The target is YgaV, a putative helix-turn-helix transcriptional regulator from Desulfuromonadia: MTVEMPNEAVFRQQALILRILGHPVRLRIVAGLSGRCSCVKEIWECLGLPQAVVSQHLKVMKDNGILEARRDGTRVCYSLRNPQLAEMVKLLPLDR

The starting binder is an antibody Fv: VH: QVKLVESGGGVVQPGRSLRLSCEASGFTFSFQEMHWVRQAPGKGLEWVAVIMWNGRIKYYADSVKGRFTISRDNSKNTVFMQMDSLRAEDTAVYYCHRMDWVGGEMDTYWGQGTLVTVSS VL: DIQMTQSPSTLSASVGDRVTITCRASQSVYDFLAWYQQKAGKAPKLLIYKASNLQSGVPSRFSGSGSETDFTLTISSLQPDDVATYYCQQYKNPRETFGQGTKVEIK

The two are predicted to dock like this:
Amino acid sequence: MTVEMPNEAVFRQQALILRILGHPVRLRIVAGLSGRCSCVKEIWECLGLPQAVVSQHLKVMKDNGILEARRDGTRVCYSLRNPQLAEMVKLLPLDR
Amino acid sequence: QVKLVESGGGVVQPGRSLRLSCEASGFTFSFQEMHWVRQAPGKGLEWVAVIMWNGRIKYYADSVKGRFTISRDNSKNTVFMQMDSLRAEDTAVYYCHRMDWVGGEMDTYWGQGTLVTVSS
Amino acid sequence: DIQMTQSPSTLSASVGDRVTITCRASQSVYDFLAWYQQKAGKAPKLLIYKASNLQSGVPSRFSGSGSETDFTLTISSLQPDDVATYYCQQYKNPRETFGQGTKVEIK
Repeated sequence: MTVEMPNEAVFRQQALILRILGHPVRLRIVAGLSGRCSCVKEIWECLGLPQAVVSQHLKVMKDNGILEARRDGTRVCYSLRNPQLAEMVKLLPLDR
Repeated sequence: QVKLVESGGGVVQPGRSLRLSCEASGFTFSFQEMHWVRQAPGKGLEWVAVIMWNGRIKYYADSVKGRFTISRDNSKNTVFMQMDSLRAEDTAVYYCHRMDWVGGEMDTYWGQGTLVTVSS
Repeated sequence: DIQMTQSPSTLSASVGDRVTITCRASQSVYDFLAWYQQKAGKAPKLLIYKASNLQSGVPSRFSGSGSETDFTLTISSLQPDDVATYYCQQYKNPRETFGQGTKVEIK
């Protein structure tokens, strides 16, 4: 097949994002984020997981461009860089 | 199709209690924070309470703190608000409400509202 | 709580006028600010999210600007269909407080 793929770098970036989301904790984080900045404490309390575990996942997602971090006083809060990821993840049959 | 349906409103005397319900459908309820917002007749919108999606974190407006309790049952896709020690100033239409990303943009969903009237 | 203060409370203008409504937060909300339009007997309708993003289906005469604590909703050319009460709302944190509202009327 000789069809040239437009935006090959974009497809590689999106594939990486999907690979990163291929983790149960990170899926839950994306599915649970609203359209605002959520503080780390709210995230780990909602997940019911230790802070250290959640912070590790948040760092992975931030470093790979899935999340943005912003300071809110002494706290760090996260929001989705691309809100469509939450919409996409919610198409999965995640509630039983 | 996202749908929010409030119920439980009515006319009560001051000092009495009511329990509001909001039944949700058309989205993954267990991943959504849910809000109550009220509007007194002829007045503005007032945020009242929120419950985070697993039910552990709750916040209340100062005007209702200690008197109102928000709760949820994720198995029934329902949010509740127990309103105790009702006052005349609690008279309002109460809306169940959420914000979410739909089609790459923010959107909001409101129920039809349920009227609570507190009068002698 | 983050207090949201709208100005003016009531605004009366002619069709075609430029209308400006302001909203000030008691502390920074970054750009997590929404504007709503509410007509009598109806639920509020989202116009603007994240301070400046126009919701699809909202006329282009509406625009939003500002960040941190000071925000503006502008209607570039007021139309009869724009008679309504307008609210700002911060959603930076879960206590999603509203402004008091601005009632817009036609002279």

The site on the target spans helical residues around A31, E42, C46 and E87, a loop from S34 to S38, strand residues R70 to D72, and the tail at L94 and D95. Binder residues are marked VH or VL and numbered sequentially along each chain, and unmarked residues belong to the target. All structures and outcomes here are computed, and none reflects a measured affinity. Each mutant is compared with the parent, the best design up to that point.

What follows from changing S to K at position 30 of VH, in CDR-H1?

Prediction: The mutation is harmless, and the parent stays. The serine only grazes D95, while the lysine lies against it and hydrogen bonds to the backbone of L94. These added contacts with the tail bring no clear benefit.

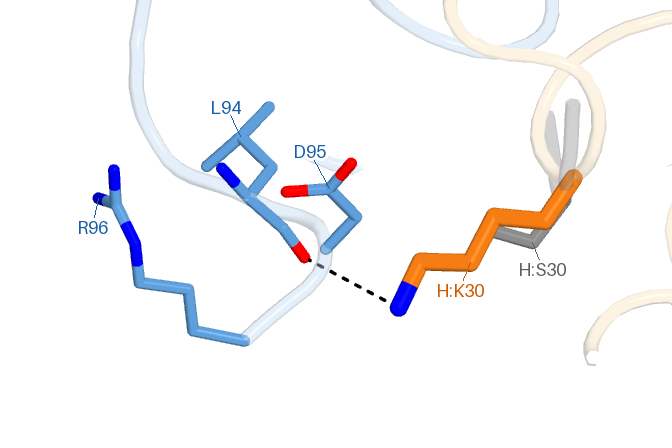
VH S to K at position 30 near target L94, D95 and R96, with the old side chain gray, the new one orange and the target blue. These views use one predicted model apiece and draw its polar contacts as dashes; the text goes by what most predictions agree on, which may be fewer bonds.

How does the design fare with M to K at position 52 of VH, in CDR-H2?

Prediction: Predicted binding is about the same, so methionine remains. It lightly touches R36 and C46, whereas lysine rests on C46 and brings a positive charge near R36. VL Y91 and VL E96 gain contacts with R36 as VL D31 loses its salt bridge to R70, so gains and losses may cancel.

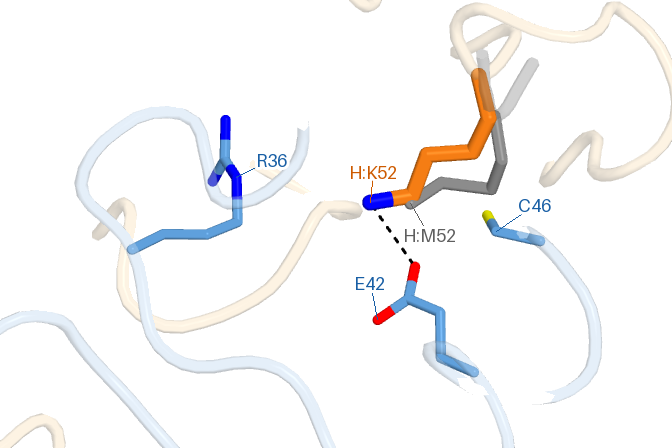
VH M to K at position 52, with target R36, E42 and C46.

What about Y to W at position 30 of VL, in CDR-L1?

Prediction: This mutant is predicted to bind more tightly and becomes the parent. Tyrosine lies against R70 and hydrogen bonds to the backbone of R71. Tryptophan gives up that bond but spreads across C37, R70 and D72. The broader ring probably buries enough surface to outweigh both this loss and that of the salt bridge from VL E96 to R36.

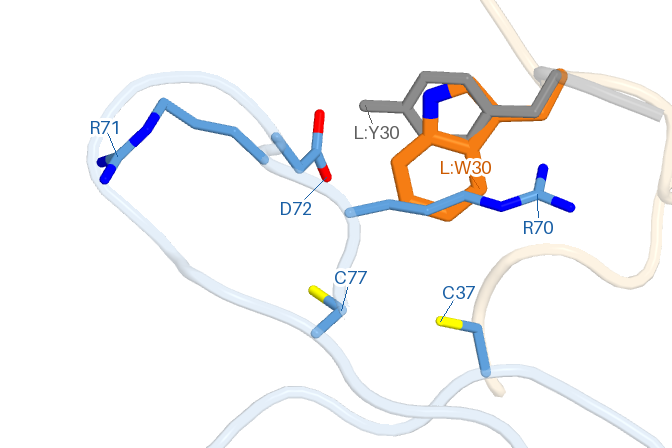
VL Y to W at position 30, with target C37, R70, R71, D72 and C77.

Next door, what is the effect of D to Y at position 31 of VL?

Prediction: Predicted binding is weaker, and aspartate is kept. Its salt bridge to R70 gives way to a hydrogen bond from tyrosine to the target's E68. The binder's own VL E68 now pairs with R70, but apparently cannot make up for the original charge pair.

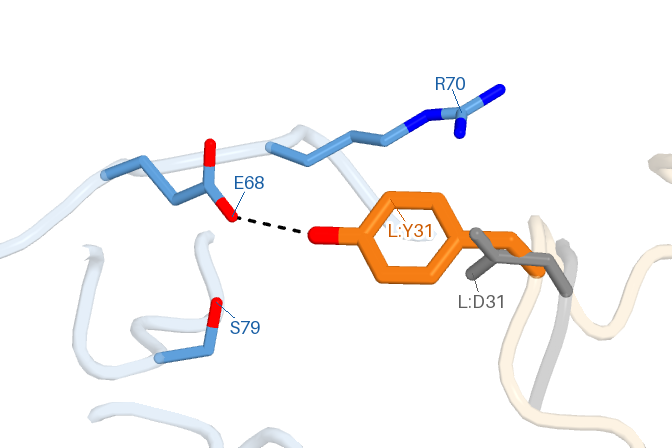
VL D to Y at position 31, with target E68, R70 and S79.

Does F to Y at position 32 of VL, also in CDR-L1, matter?

Prediction: The mutation is predicted to be harmless and is not adopted. Phenylalanine sits against R36 and C37, while tyrosine holds only R36. The added hydroxyl finds no steady hydrogen bond to the target.

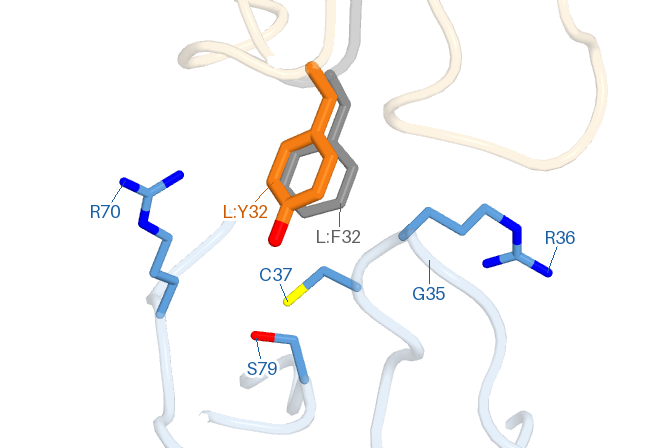
VL F to Y at position 32, with target G35, R36, C37, R70 and S79.

What happens with N to Q at position 54 of VH, in CDR-H2?

Prediction: The mutant is predicted to bind about as well as the parent, which stays. Asparagine touches C46 and hydrogen bonds to the backbone of E45 and C46. The longer glutamine loses those bonds and merely brushes R28 and C46. A new hydrogen bond from VH Y59 to E42 may compensate.

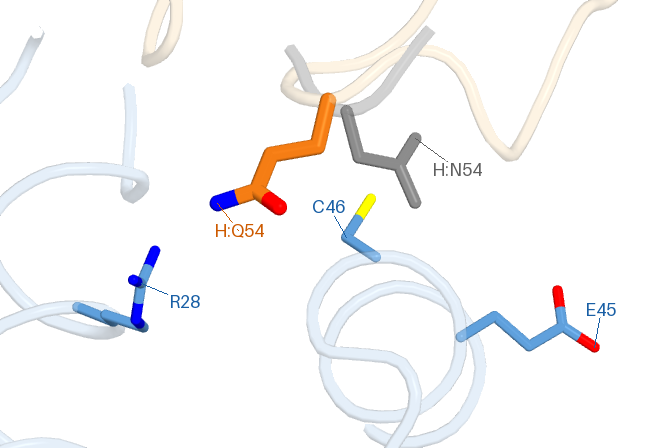
VH N to Q at position 54, with target R28, E45 and C46.

And N to F at the same position 54 of VH?

Prediction: This is a better predicted binder, and it is carried forward. Phenylalanine also forfeits the backbone hydrogen bonds, and has only glancing contact with R28, C46 and L47. Elsewhere, VH R56 settles against C46 and G48, and VH W101 against Q84. The benefit may be indirect, since the ring's own contacts do little to explain it.

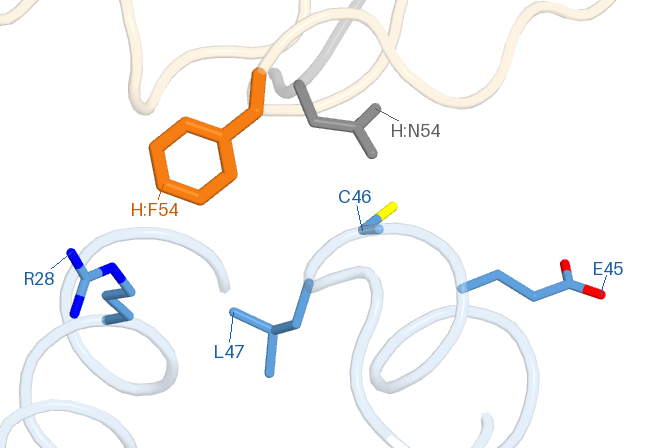
VH N to F at position 54, with target R28, E45, C46 and L47.

How does F to T at position 32 of VL turn out?

Prediction: Predicted binding is essentially unchanged, and phenylalanine stays. The ring touches C37 in this parent, while threonine makes no lasting contact with the target. VH W101 also leaves Q84, but VL K50 moves away from the like-charged R70. The ring seems dispensable in this setting.

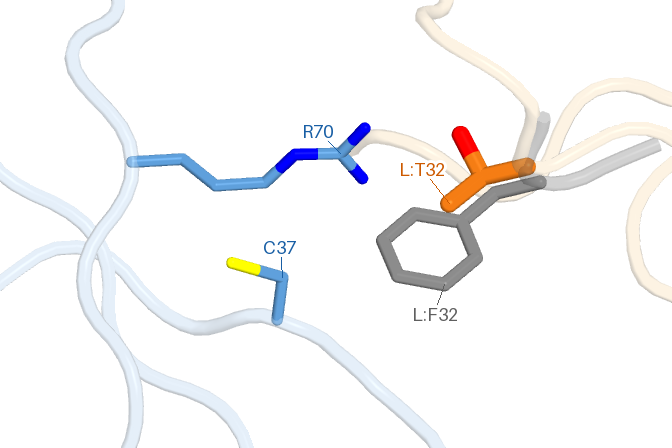
VL F to T at position 32, with target C37 and R70.

What does D to E at position 100 of VH, in CDR-H3, do?

Prediction: The swap is predicted to be harmless and is not retained. Aspartate hydrogen bonds to S34 and forms a salt bridge with K90, and glutamate keeps only the bridge. Charge may matter more here than side-chain length, though no uncharged residue is tried.

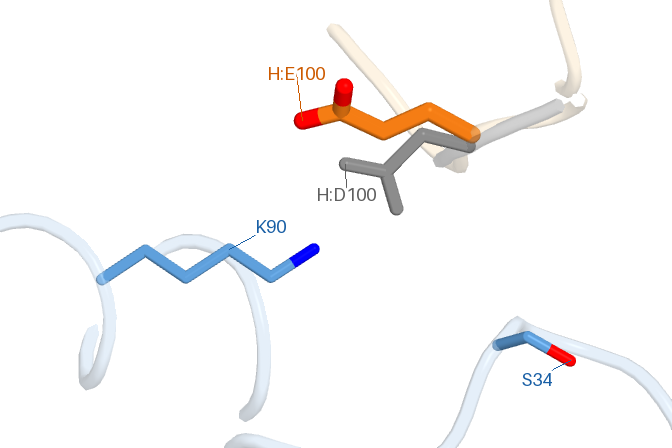
VH D to E at position 100, with target S34 and K90.

What is the result of K to N at position 92 of VL, in CDR-L3?

Prediction: The mutant is predicted to bind worse, so lysine remains. Lysine forms a salt bridge with D72, whereas the short, neutral asparagine just skims R36 and C37. Losing the charge pair is the likely cost.

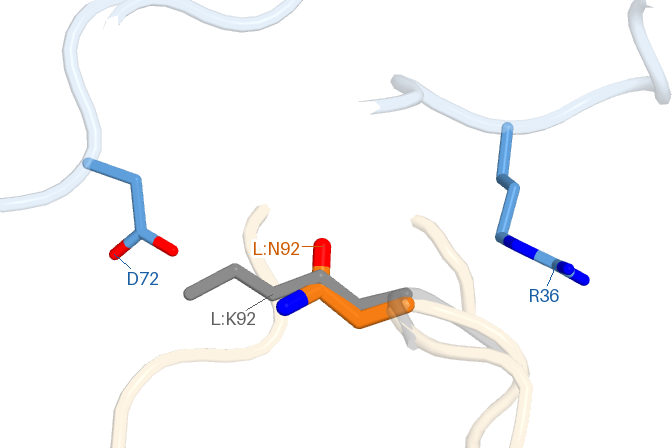
VL K to N at position 92, with target R36 and D72.

Back in CDR-H2, how does M to E at position 52 of VH compare?

Prediction: The mutation is predicted to be harmful and is dropped. Methionine rests against C46, while glutamate loses that contact and puts a negative charge near E42. VH R56 also leaves G48, and VH W101 loses a hydrogen bond to E87. Lysine tolerates a like-charged neighbour here but reaches C46, so the harm may come from repulsion and lost packing together.

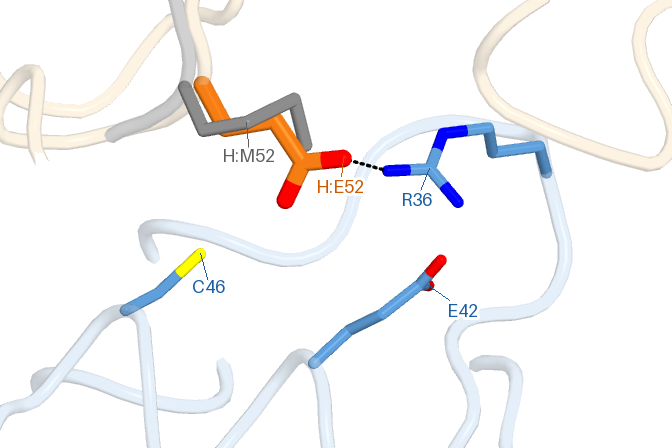
VH M to E at position 52, with target R36, E42 and C46.

What comes of W to N at position 53 of VH, in the same loop?

Prediction: This mutant is predicted to bind more weakly, and tryptophan stays. Both residues hydrogen bond to the backbone of G32, but only tryptophan covers G32, C46 and L47. New contacts from VH W101 and VL Y91 around G35 do not rescue the mutant. The large hydrophobic ring thus seems to supply something the hydrogen bond alone cannot.

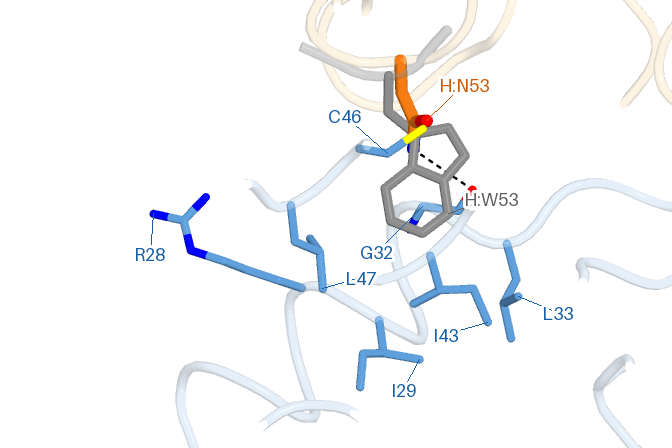
VH W to N at position 53, with target R28, I29, G32, L33, I43, C46 and L47.

How about P to Y at position 94 of VL, in CDR-L3?

Prediction: Predicted binding is stronger, making this the new parent. Proline touches E42, while tyrosine lies along R36, S38 and E42 and hydrogen bonds to S38. VH I57 and VH Y59 also engage E42, and VH W101 trades contacts with Q84 and E87 for a backbone hydrogen bond to S34. A ring with a polar tip plausibly suits this patch, offering both packing and a hydrogen bond.

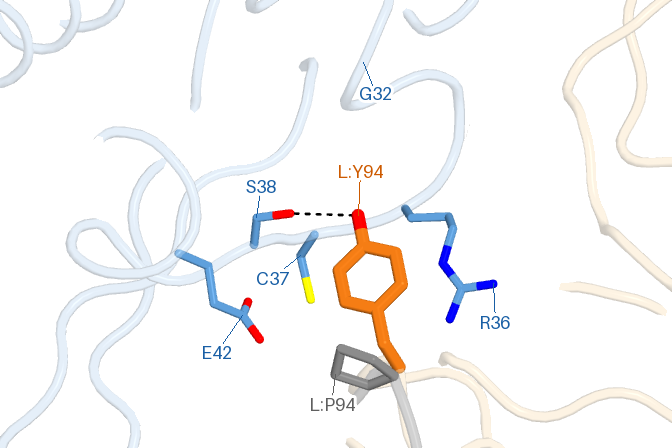
VL P to Y at position 94, with target G32, R36, C37, S38 and E42.

Does F to W at position 31 of VH, in CDR-H1, make a difference?

Prediction: Predicted binding hardly moves, and the parent stands. Both rings contact A31 and L94, with tryptophan reaching R28 in place of K90, while VH I57 loses touch with E42. The larger ring appears to shift the contact without improving it.

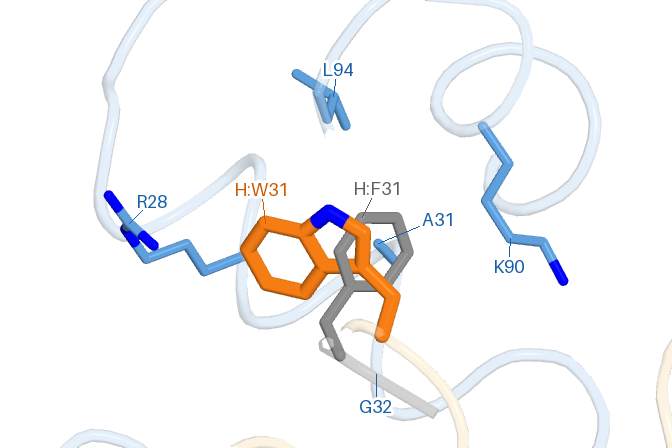
VH F to W at position 31, with target R28, A31, G32, K90 and L94.

What follows from Y to F at position 91 of VL, in CDR-L3?

Prediction: The mutant is a poorer predicted binder and is set aside. Phenylalanine actually sits more snugly against G35 and R36 than tyrosine does, and CDR-H2 gains packing. However, VH W101 loses its hydrogen bonds to S34 and Q84. The hydroxyl may help position neighbouring loops, though the contacts do not establish this.

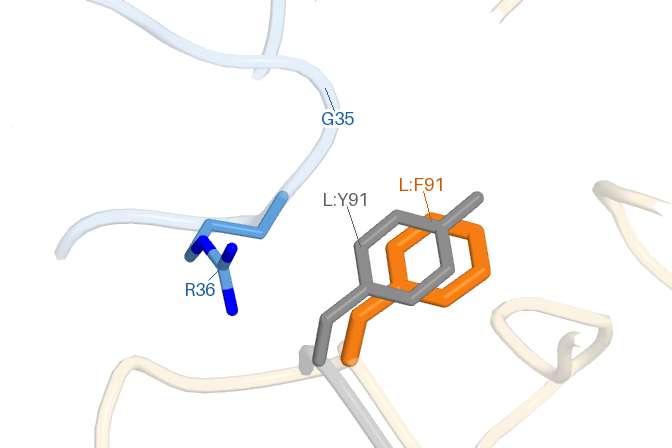
VL Y to F at position 91, with target G35 and R36.

What happens with F to S at position 32 of VL?

Prediction: Predicted binding is far weaker, so phenylalanine stays. Serine gives up the ring's contacts with R36 and C37. Although CDR-H2 gains packing, VH W101 loses its bonds to S34 and Q84, and VH M106 leaves G35. Threonine also lacks target contact yet is harmless in an earlier parent, so the missing ring alone is an incomplete explanation. Disturbance of CDR-H3 or the changed parent may account for the difference.

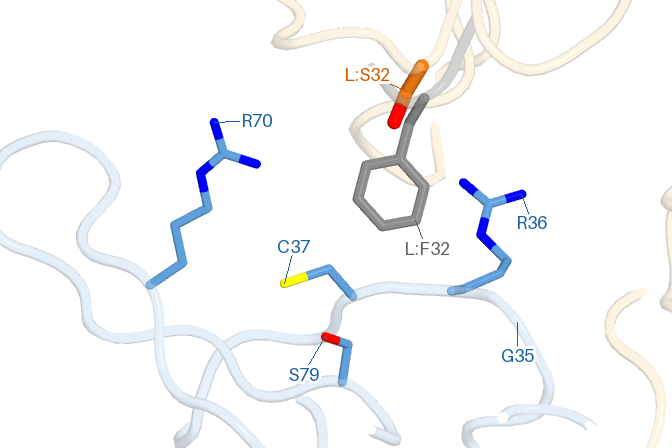
VL F to S at position 32, with target G35, R36, C37, R70 and S79.

How does the design respond to S to L at position 30 of VH?

Prediction: The mutation is predicted to be harmless and is not kept. In this parent, serine hydrogen bonds to D95 through both its backbone and side chain, while leucine has no stable target contact. Added CDR-H2 packing against C46 and L47 may offset the loss. Together with the lysine result, this suggests a permissive position.

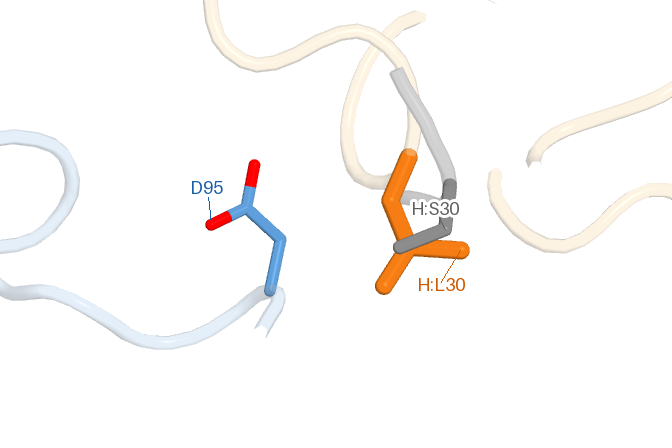
VH S to L at position 30, with target D95.

What is the effect of F to K at position 54 of VH?

Prediction: This mutant is predicted to bind much worse, and the parent stays. In place of the ring's light contacts, lysine leans on C46 and brings a positive charge close to R28. VH R56 loses its bond to the C46 backbone and its contact with G48, and VH D100 its bond to S34, despite new contacts from other residues with S34, R36 and C37. Repulsion is a plausible cause, as the other residues tried here are all uncharged.

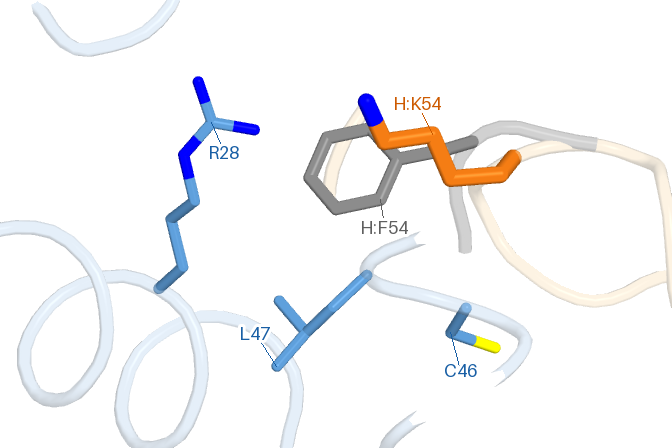
VH F to K at position 54, with target R28, C46 and L47.

The best design combines Y to W at position 30 of VL, N to F at position 54 of VH and P to Y at position 94 of VL. It is predicted to bind far better than the start, with a confidently modelled interface: VH: QVKLVESGGGVVQPGRSLRLSCEASGFTFSFQEMHWVRQAPGKGLEWVAVIMWFGRIKYYADSVKGRFTISRDNSKNTVFMQMDSLRAEDTAVYYCHRMDWVGGEMDTYWGQGTLVTVSS VL: DIQMTQSPSTLSASVGDRVTITCRASQSVWDFLAWYQQKAGKAPKLLIYKASNLQSGVPSRFSGSGSETDFTLTISSLQPDDVATYYCQQYKNYRETFGQGTKVEIK

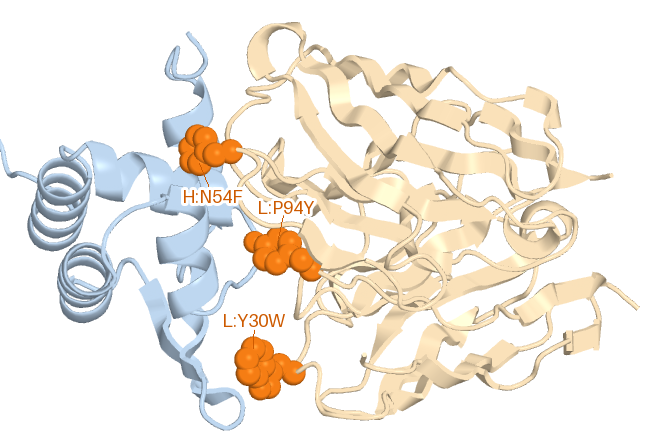
The final complex, with the target pale blue, the binder pale orange and the mutated side chains as orange spheres.

Against this target, the predictions favor aromatic residues at several patches: VL W30 across C37, R70, D72 and C77, VH W53 against G32, L33, I43 and C46, and VL Y94 along R36, S38 and E42. They also favor phenylalanine at VH 54 and tyrosine at VL 91, perhaps for effects on nearby residues. Complementary charges are preferred, with VL D31 facing R70 and VL K92 facing D72. An acid at VH 100 pairs with K90, and VH E33 and VL E96 pair with R36 in the final model, though the need for these charges is untested. VH 30 tolerates varied side chains, and VH 31 accepts either ring tried. The predictions argue against an acid at VH 52 near E42, lysine at VH 54 near R28, serine at VL 32, and giving up the large ring at VH 53.